Changes to a nanobody against an Anoxybacillus nucleotide excision repair endonuclease

The surface covered by the nanobody lay mostly near the N-terminus of its target, a nucleotide excision repair endonuclease from Anoxybacillus. It comprised a strand and the charged loop leading into it, part of a nearby helix and loop, and a second strand from further along the chain. All structures and shifts in binding described here were computed, and none was measured.

Target sequence, possibly one domain of the protein: MIKIDVPKEDIAVRVNNIELIPRKSGIYLLYGEDKNLLYIGKAENLRDRVKVHVSGQDFSSRKFSRLIQSISCIFVSCPMERDIYETYMINVLKPSFNTKKVYLYESEIMKNRRLKRRKKIEEENPLRFEKNVIDINIPDDFSL

Starting nanobody: EVQLVESGGGLVQAGGSLRLSCVASGINFYSWSTAWYRQPPGNERDWVATINTKRTHWADSVKGRFTVSRDNAKNTLYLQMNSLEPEDTATYYCWDQKEHIWGQGTLVTVSS

The predicted pose of the binder on its target:
Amino acid sequence: MIKIDVPKEDIAVRVNNIELIPRKSGIYLLYGEDKNLLYIGKAENLRDRVKVHVSGQDFSSRKFSRLIQSISCIFVSCPMERDIYETYMINVLKPSFNTKKVYLYESEIMKNRRLKRRKKIEEENPLRFEKNVIDINIPDDFSL
Amino acid sequence: EVQLVESGGGLVQAGGSLRLSCVASGINFYSWSTAWYRQPPGNERDWVATINTKRTHWADSVKGRFTVSRDNAKNTLYLQMNSLEPEDTATYYCWDQKEHIWGQGTLVTVSS
Repeated sequence: MIKIDVPKEDIAVRVNNIELIPRKSGIYLLYGEDKNLLYIGKAENLRDRVKVHVSGQDFSSRKFSRLIQSISCIFVSCPMERDIYETYMINVLKPSFNTKKVYLYESEIMKNRRLKRRKKIEEENPLRFEKNVIDINIPDDFSL
Repeated sequence: EVQLVESGGGLVQAGGSLRLSCVASGINFYSWSTAWYRQPPGNERDWVATINTKRTHWADSVKGRFTVSRDNAKNTLYLQMNSLEPEDTATYYCWDQKEHIWGQGTLVTVSS
């Protein structure tokens, strides 16, 4: 696998301080409790995009919007670089709720979709489908 | 405990310069990822600049006029403000992103 030198984060805020995020272009990382990495995305306007995820108004974030505790951003003005960094970071850091650009792992939301489909086949068995325990850790040696 | 103290504000004529300081205490090395914000009278706090160990970024409104520097020995962050305009009038705050701590602010007034 190629190695890309990803820039360090430029701003980090708690979820109640999302208004401190500037309206710049870049990459955002959404963290839950204990710095569990939930989601990585890109935006032309970081503040507006993060506000949408936190509000729960986006279909892509409804499953995790309530879990968001903090946000980190990396300012990246070039759209091509945003796509490259987003794709690379998703597959290295393995956030649990990404479904697009996931090539090197199965995200937790993808796993739950697969298990839900199997459980539907076993519908006459009243066993509960899942405990919603998300165990996501950033590798110790990841230098963001 | 962790504290940030801004200083260097004052009254200056348009076109002038000021250098602001933010002295940190109780913060370890990871807290050097800091930002400058400013709050114009009657307005919300606006982002000005961010510095981490590798890069600096500026708001478009201050780009080319402001620079950020750091003195690790003094645990101090500087904001050099040149070519000041009346629109730069604000209370300037240092923000520590690791501990989520503000300084108390230093007032900059730019007269026309």

Residues were numbered sequentially along each chain, without an antibody numbering scheme. In the starting model, the binder's CDR2 loop gathered around target D10, and CDR3 ran along the strand from there to R14. Binder framework residues Y37 and W102 rested against target L20, while W47 covered target P22, K24 and F75. This design was the initial reference, and each candidate was built from and compared with the reference of the time.

The first candidate carried H100→Q in CDR3, where the histidine had rested against target V13 and R14. Predicted binding was stronger, and the candidate became the reference. The glutamine kept both contacts and added hydrogen bonds to the backbone of target A12 and R14. Its flexible amide, both donor and acceptor, probably suited the strand's exposed backbone.

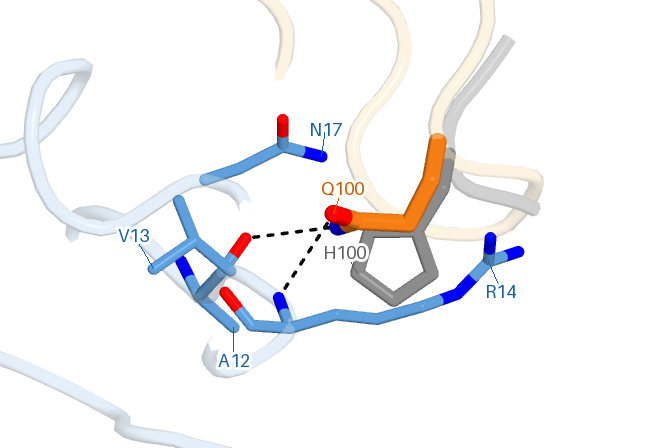
H100→Q beside target A12, V13 and R14, with the old side chain gray, the new one orange and target residues blue. Throughout, dashed lines are the polar contacts of just the one model drawn; the text counts only contacts that most of the models share.

R55→F in CDR2 was paired with E99→L in CDR3. The arginine had lain against target P7, formed a salt bridge with D10 and hydrogen-bonded to the F75 backbone, while the glutamate had only grazed target R14. The predicted effect was strongly negative, and the pair was dropped. The phenylalanine merely brushed P7, and the leucine found no lasting contact. Losing the arginine's polar bonds was the likely cost, though the changes were not separated.

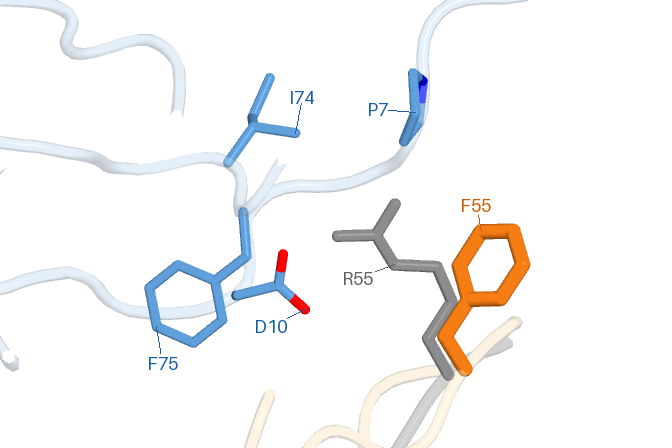
R55→F with target P7, D10 and F75.

T50→N altered a CDR2 threonine that lightly touched target D10. Predicted binding was essentially unchanged, so the reference stood. The asparagine gained a hydrogen bond to the D10 backbone, but binder N52 lost its own bond to D10, and the two effects may have cancelled.

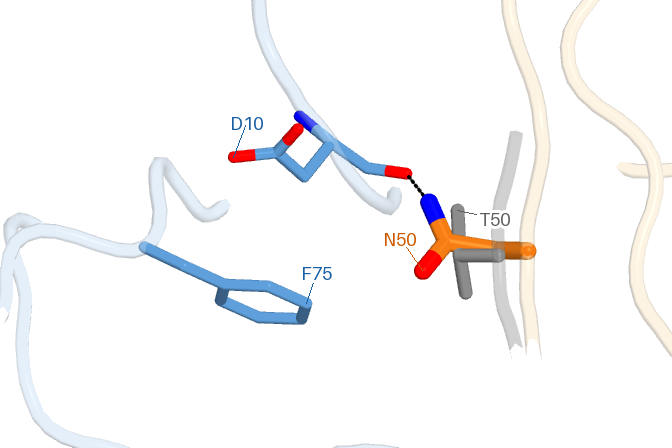
T50→N near target D10 and F75.

Q97→K replaced a CDR3 glutamine that had hydrogen-bonded to target E9 and the A12 backbone while lying against I11 and A12. The change was predicted to weaken binding and was not kept. The lysine formed a salt bridge with E9, but the bond to A12 disappeared, as did one from binder S33 to the target D10 backbone. The new charge pair apparently did not repay the cost of placing lysine here.

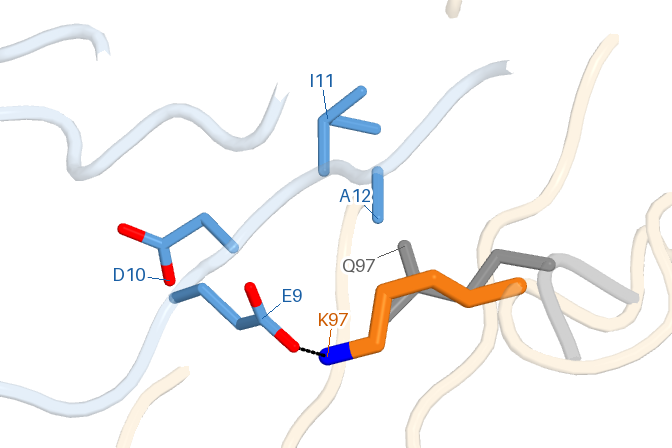
Q97→K alongside target E9, I11 and A12.

The next candidate changed the same glutamine, Q97→V, together with T56→I at a CDR2 position with no regular target contact. The predicted effect was positive, and both changes entered the reference. The valine stayed against target I11 and A12 without the glutamine's hydrogen bonds, and the isoleucine remained unengaged. Binder S33 gained a bond to the target E9 backbone, and binder Y37 reached I11. A compact nonpolar side chain plausibly suited the I11 and A12 patch, although an indirect contribution from T56→I could not be excluded.

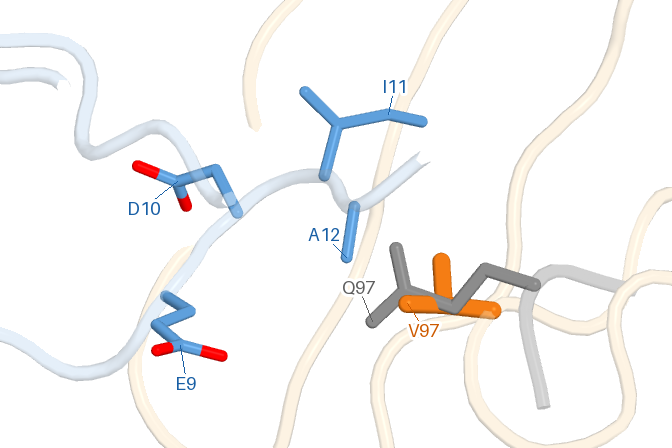
Q97→V alongside target E9, I11 and A12.

S31→L in CDR1 came with T50→R. The serine had skimmed target K8, and the threonine sat against D10. Predicted binding was much weaker, and neither change was retained. The binder could not be placed reliably, leaving no contacts to interpret. Crowding by the long arginine was one possible cause.

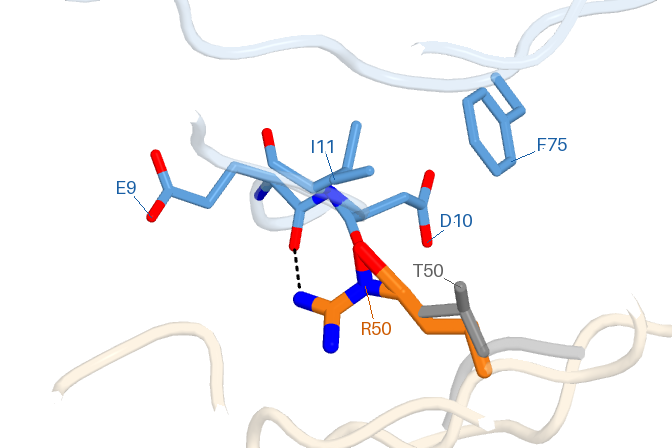
T50→R with target E9, D10, I11 and F75.

T50→H then altered that threonine beside target D10 on its own. This was predicted to weaken binding greatly, and the reference was kept. Again no trustworthy binding arrangement emerged. Since asparagine had been tolerated earlier, the site probably lacked room for a larger, rigid ring.

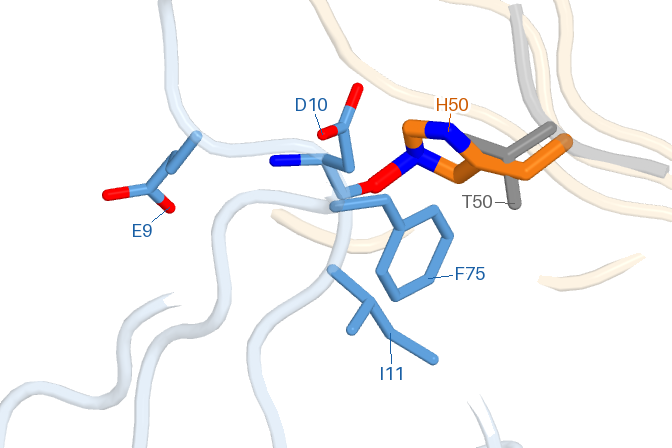
T50→H with target E9, D10, I11 and F75.

N52→I and V97→P were made together. The CDR2 asparagine had hydrogen-bonded to target D10 and the E9 backbone, and the valine had contacted I11 and A12. The pair had a large negative predicted effect and was discarded. The binder's placement was uncertain. Isoleucine offered no side-chain hydrogen bonds and proline might have distorted CDR3, so either could have been responsible.

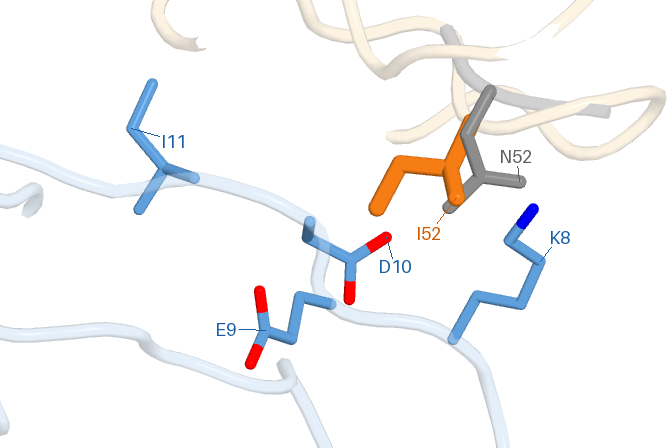
N52→I near target K8, E9 and D10, with the candidate superimposed on the reference pose.

T50→V was combined with R55→Q. Both old residues had contacted target D10, and the arginine also reached P7 and F75. Predicted binding was far weaker, leaving the reference in place. No dependable complex was obtained. Valine is close to threonine in size, so the missing hydroxyl or the lost positive charge seemed likelier causes than crowding.

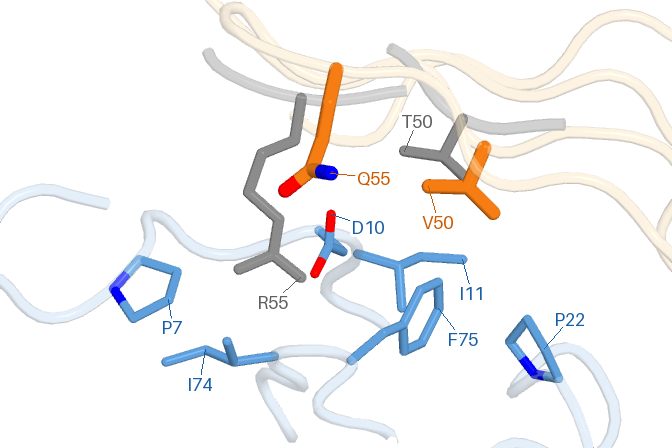
T50→V and R55→Q among target P7, D10 and F75.

S31→Y and N52→D replaced the serine at the fringe of target K8 and the asparagine bonded to E9 and D10. Together they were predicted to weaken binding severely and were set aside. The model gave no clear position for the binder. An aspartate beside two acidic target residues could have been repelled, but the tyrosine's share was unknown.

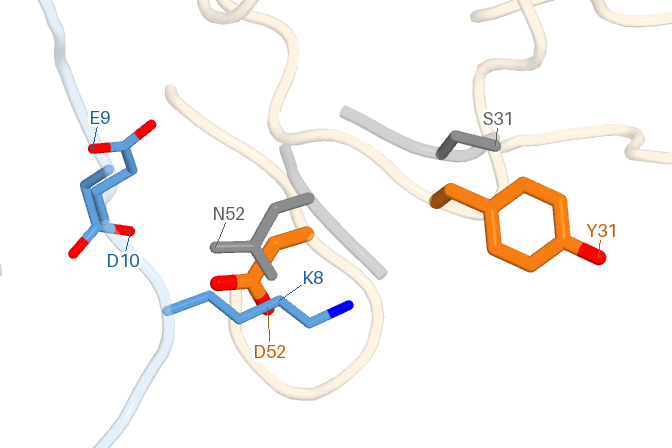
N52→D and S31→Y by target K8, E9 and D10.

Another candidate joined T50→L and N52→F, at the threonine resting on target D10 and the asparagine bonded to E9 and D10. The predicted effect was heavily negative, and the reference remained. Without a reliable complex the explanation was tentative, but two larger hydrophobic groups may have deprived D10 of polar partners or overfilled the space around it.

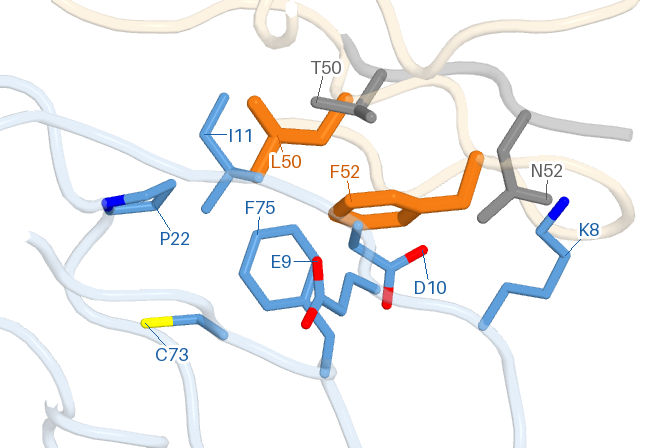
N52→F and T50→L near target E9, D10 and F75, with the candidate superimposed on the reference pose.

S31→Y was next paired with R55→Y, changing the serine that skimmed target K8 and the arginine that spanned P7, D10 and F75. Predicted binding was much weaker, and both were dropped. Neither tyrosine held a consistent contact, and binder Q100 now leaned on target A12 without its hydrogen bond there. Removal of the arginine again looked the likelier cause.

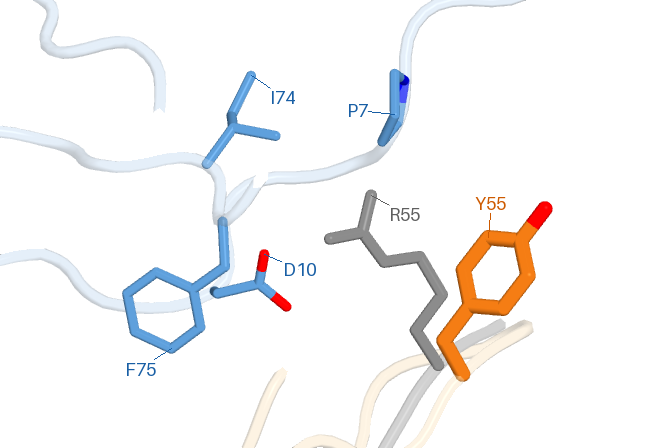
R55→Y with target P7, D10 and F75.

S33→T in CDR1 accompanied K54→S in CDR2. The serine had bonded to the target E9 backbone and touched D10, whereas the lysine had no stable partner on the target. The predicted effect was about neutral, and the changes were not carried forward. The threonine reproduced the serine's contacts and position 54 stayed unengaged, which probably explained the tolerance.

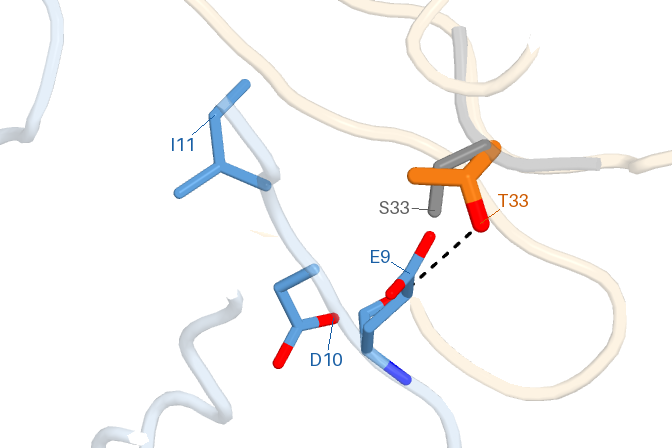
S33→T beside target E9, D10 and I11.

T50→S and R55→K exchanged the threonine against target D10 and the arginine salt-bridged to it for chemically similar residues. The candidate was predicted to weaken binding and did not replace the reference. The serine bonded to the D10 backbone, but the lysine only grazed P7, holding neither D10 nor F75, and binder Y37 lost target I11. Positive charge alone seemed insufficient, perhaps because arginine's broad guanidinium group could serve both partners at once.

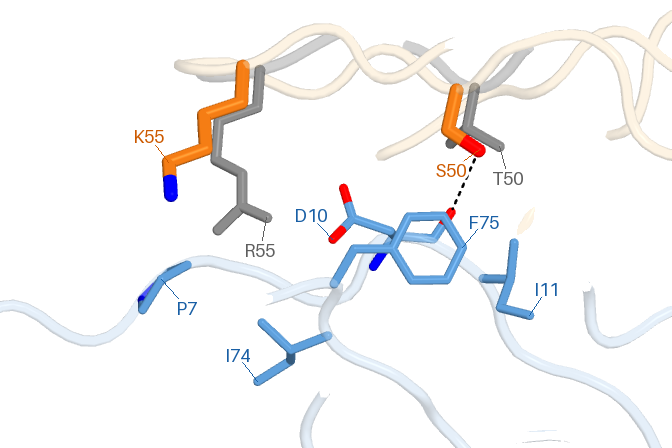
R55→K and T50→S among target P7, D10 and F75.

N52→R and T53→G altered neighbours in CDR2. The asparagine had bonded to target D10 and the E9 backbone, and the threonine had brushed K8. Predicted binding was stronger, and this became the reference. The arginine kept the E9 backbone bond and lay along K8 and E9, despite the like charge of K8, while the glycine made no persistent contact. Hydrogen bonds from binder S33, H57 and Q100 to target E9, D10 and R14, respectively, were lost, so the contacts did not fully explain the gain. The arginine may have suited the locally acidic surface, with glycine letting the loop adjust.

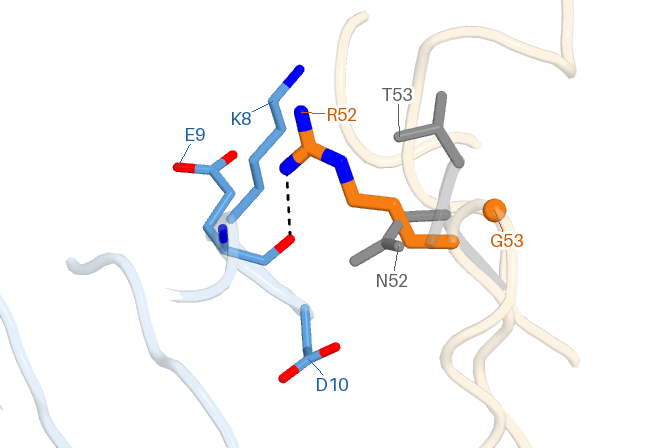
N52→R and T53→G by target K8, E9 and D10.

R55→N was made alone, at the arginine still engaging target P7, D10 and F75. The predicted effect was strongly negative, and the change was rejected. The asparagine had no sustained target contact, and binder S33 and R52 shifted their hydrogen bonds along the target backbone. The short, neutral side chain presumably could not reach the arginine's partners.

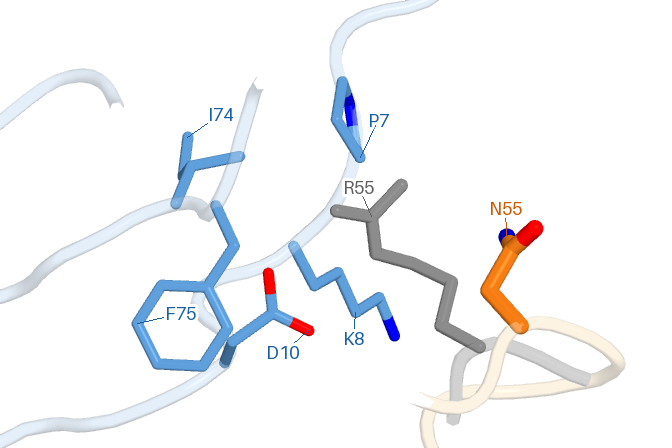
R55→N with target P7, D10 and F75.

The best design overall carried N52→R, T53→G, T56→I, Q97→V and H100→Q. Its predicted binding was far stronger than that of the starting nanobody, and its interface was modelled with confidence.

Final nanobody: EVQLVESGGGLVQAGGSLRLSCVASGINFYSWSTAWYRQPPGNERDWVATIRGKRIHWADSVKGRFTVSRDNAKNTLYLQMNSLEPEDTATYYCWDVKEQIWGQGTLVTVSS

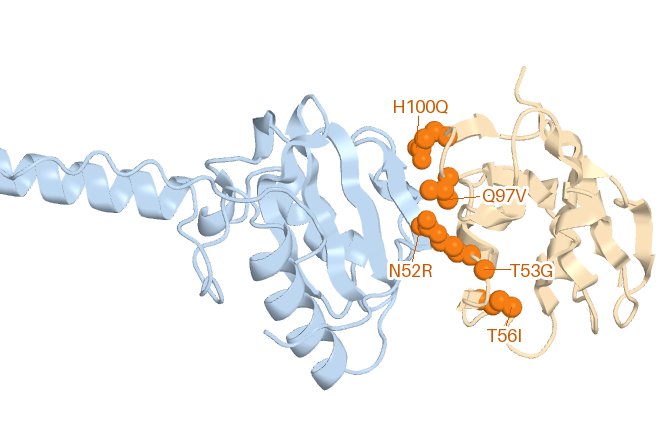
The final complex, with the target pale blue, the binder pale orange and side chains that differ from the start as orange spheres.

The predictions favored a binder that engaged target D10 and the surrounding backbone with polar groups and covered the adjacent nonpolar surface. Aromatic binder residues, none of them varied, supplied much of that cover: Y37 and W102 on target L20, W47 and H57 on F75, and W95 on I11 and V13. In CDR3, glutamine was favored at position 100 for its bonding to the strand backbone, and valine at 97, introduced with T56→I, fitted against target I11 and A12.

In CDR2, the clearest preference was for arginine at binder position 55, linking target P7, D10 and F75, since every candidate without it had weaker predicted binding. Position 50 appeared to need a small polar residue, and 52 did best as arginine with glycine at 53. The predictions argued against bulk at 50 and lysine at 97 and, less firmly because they appeared only in pairs, against hydrophobic or acidic residues at 52 and proline at 97.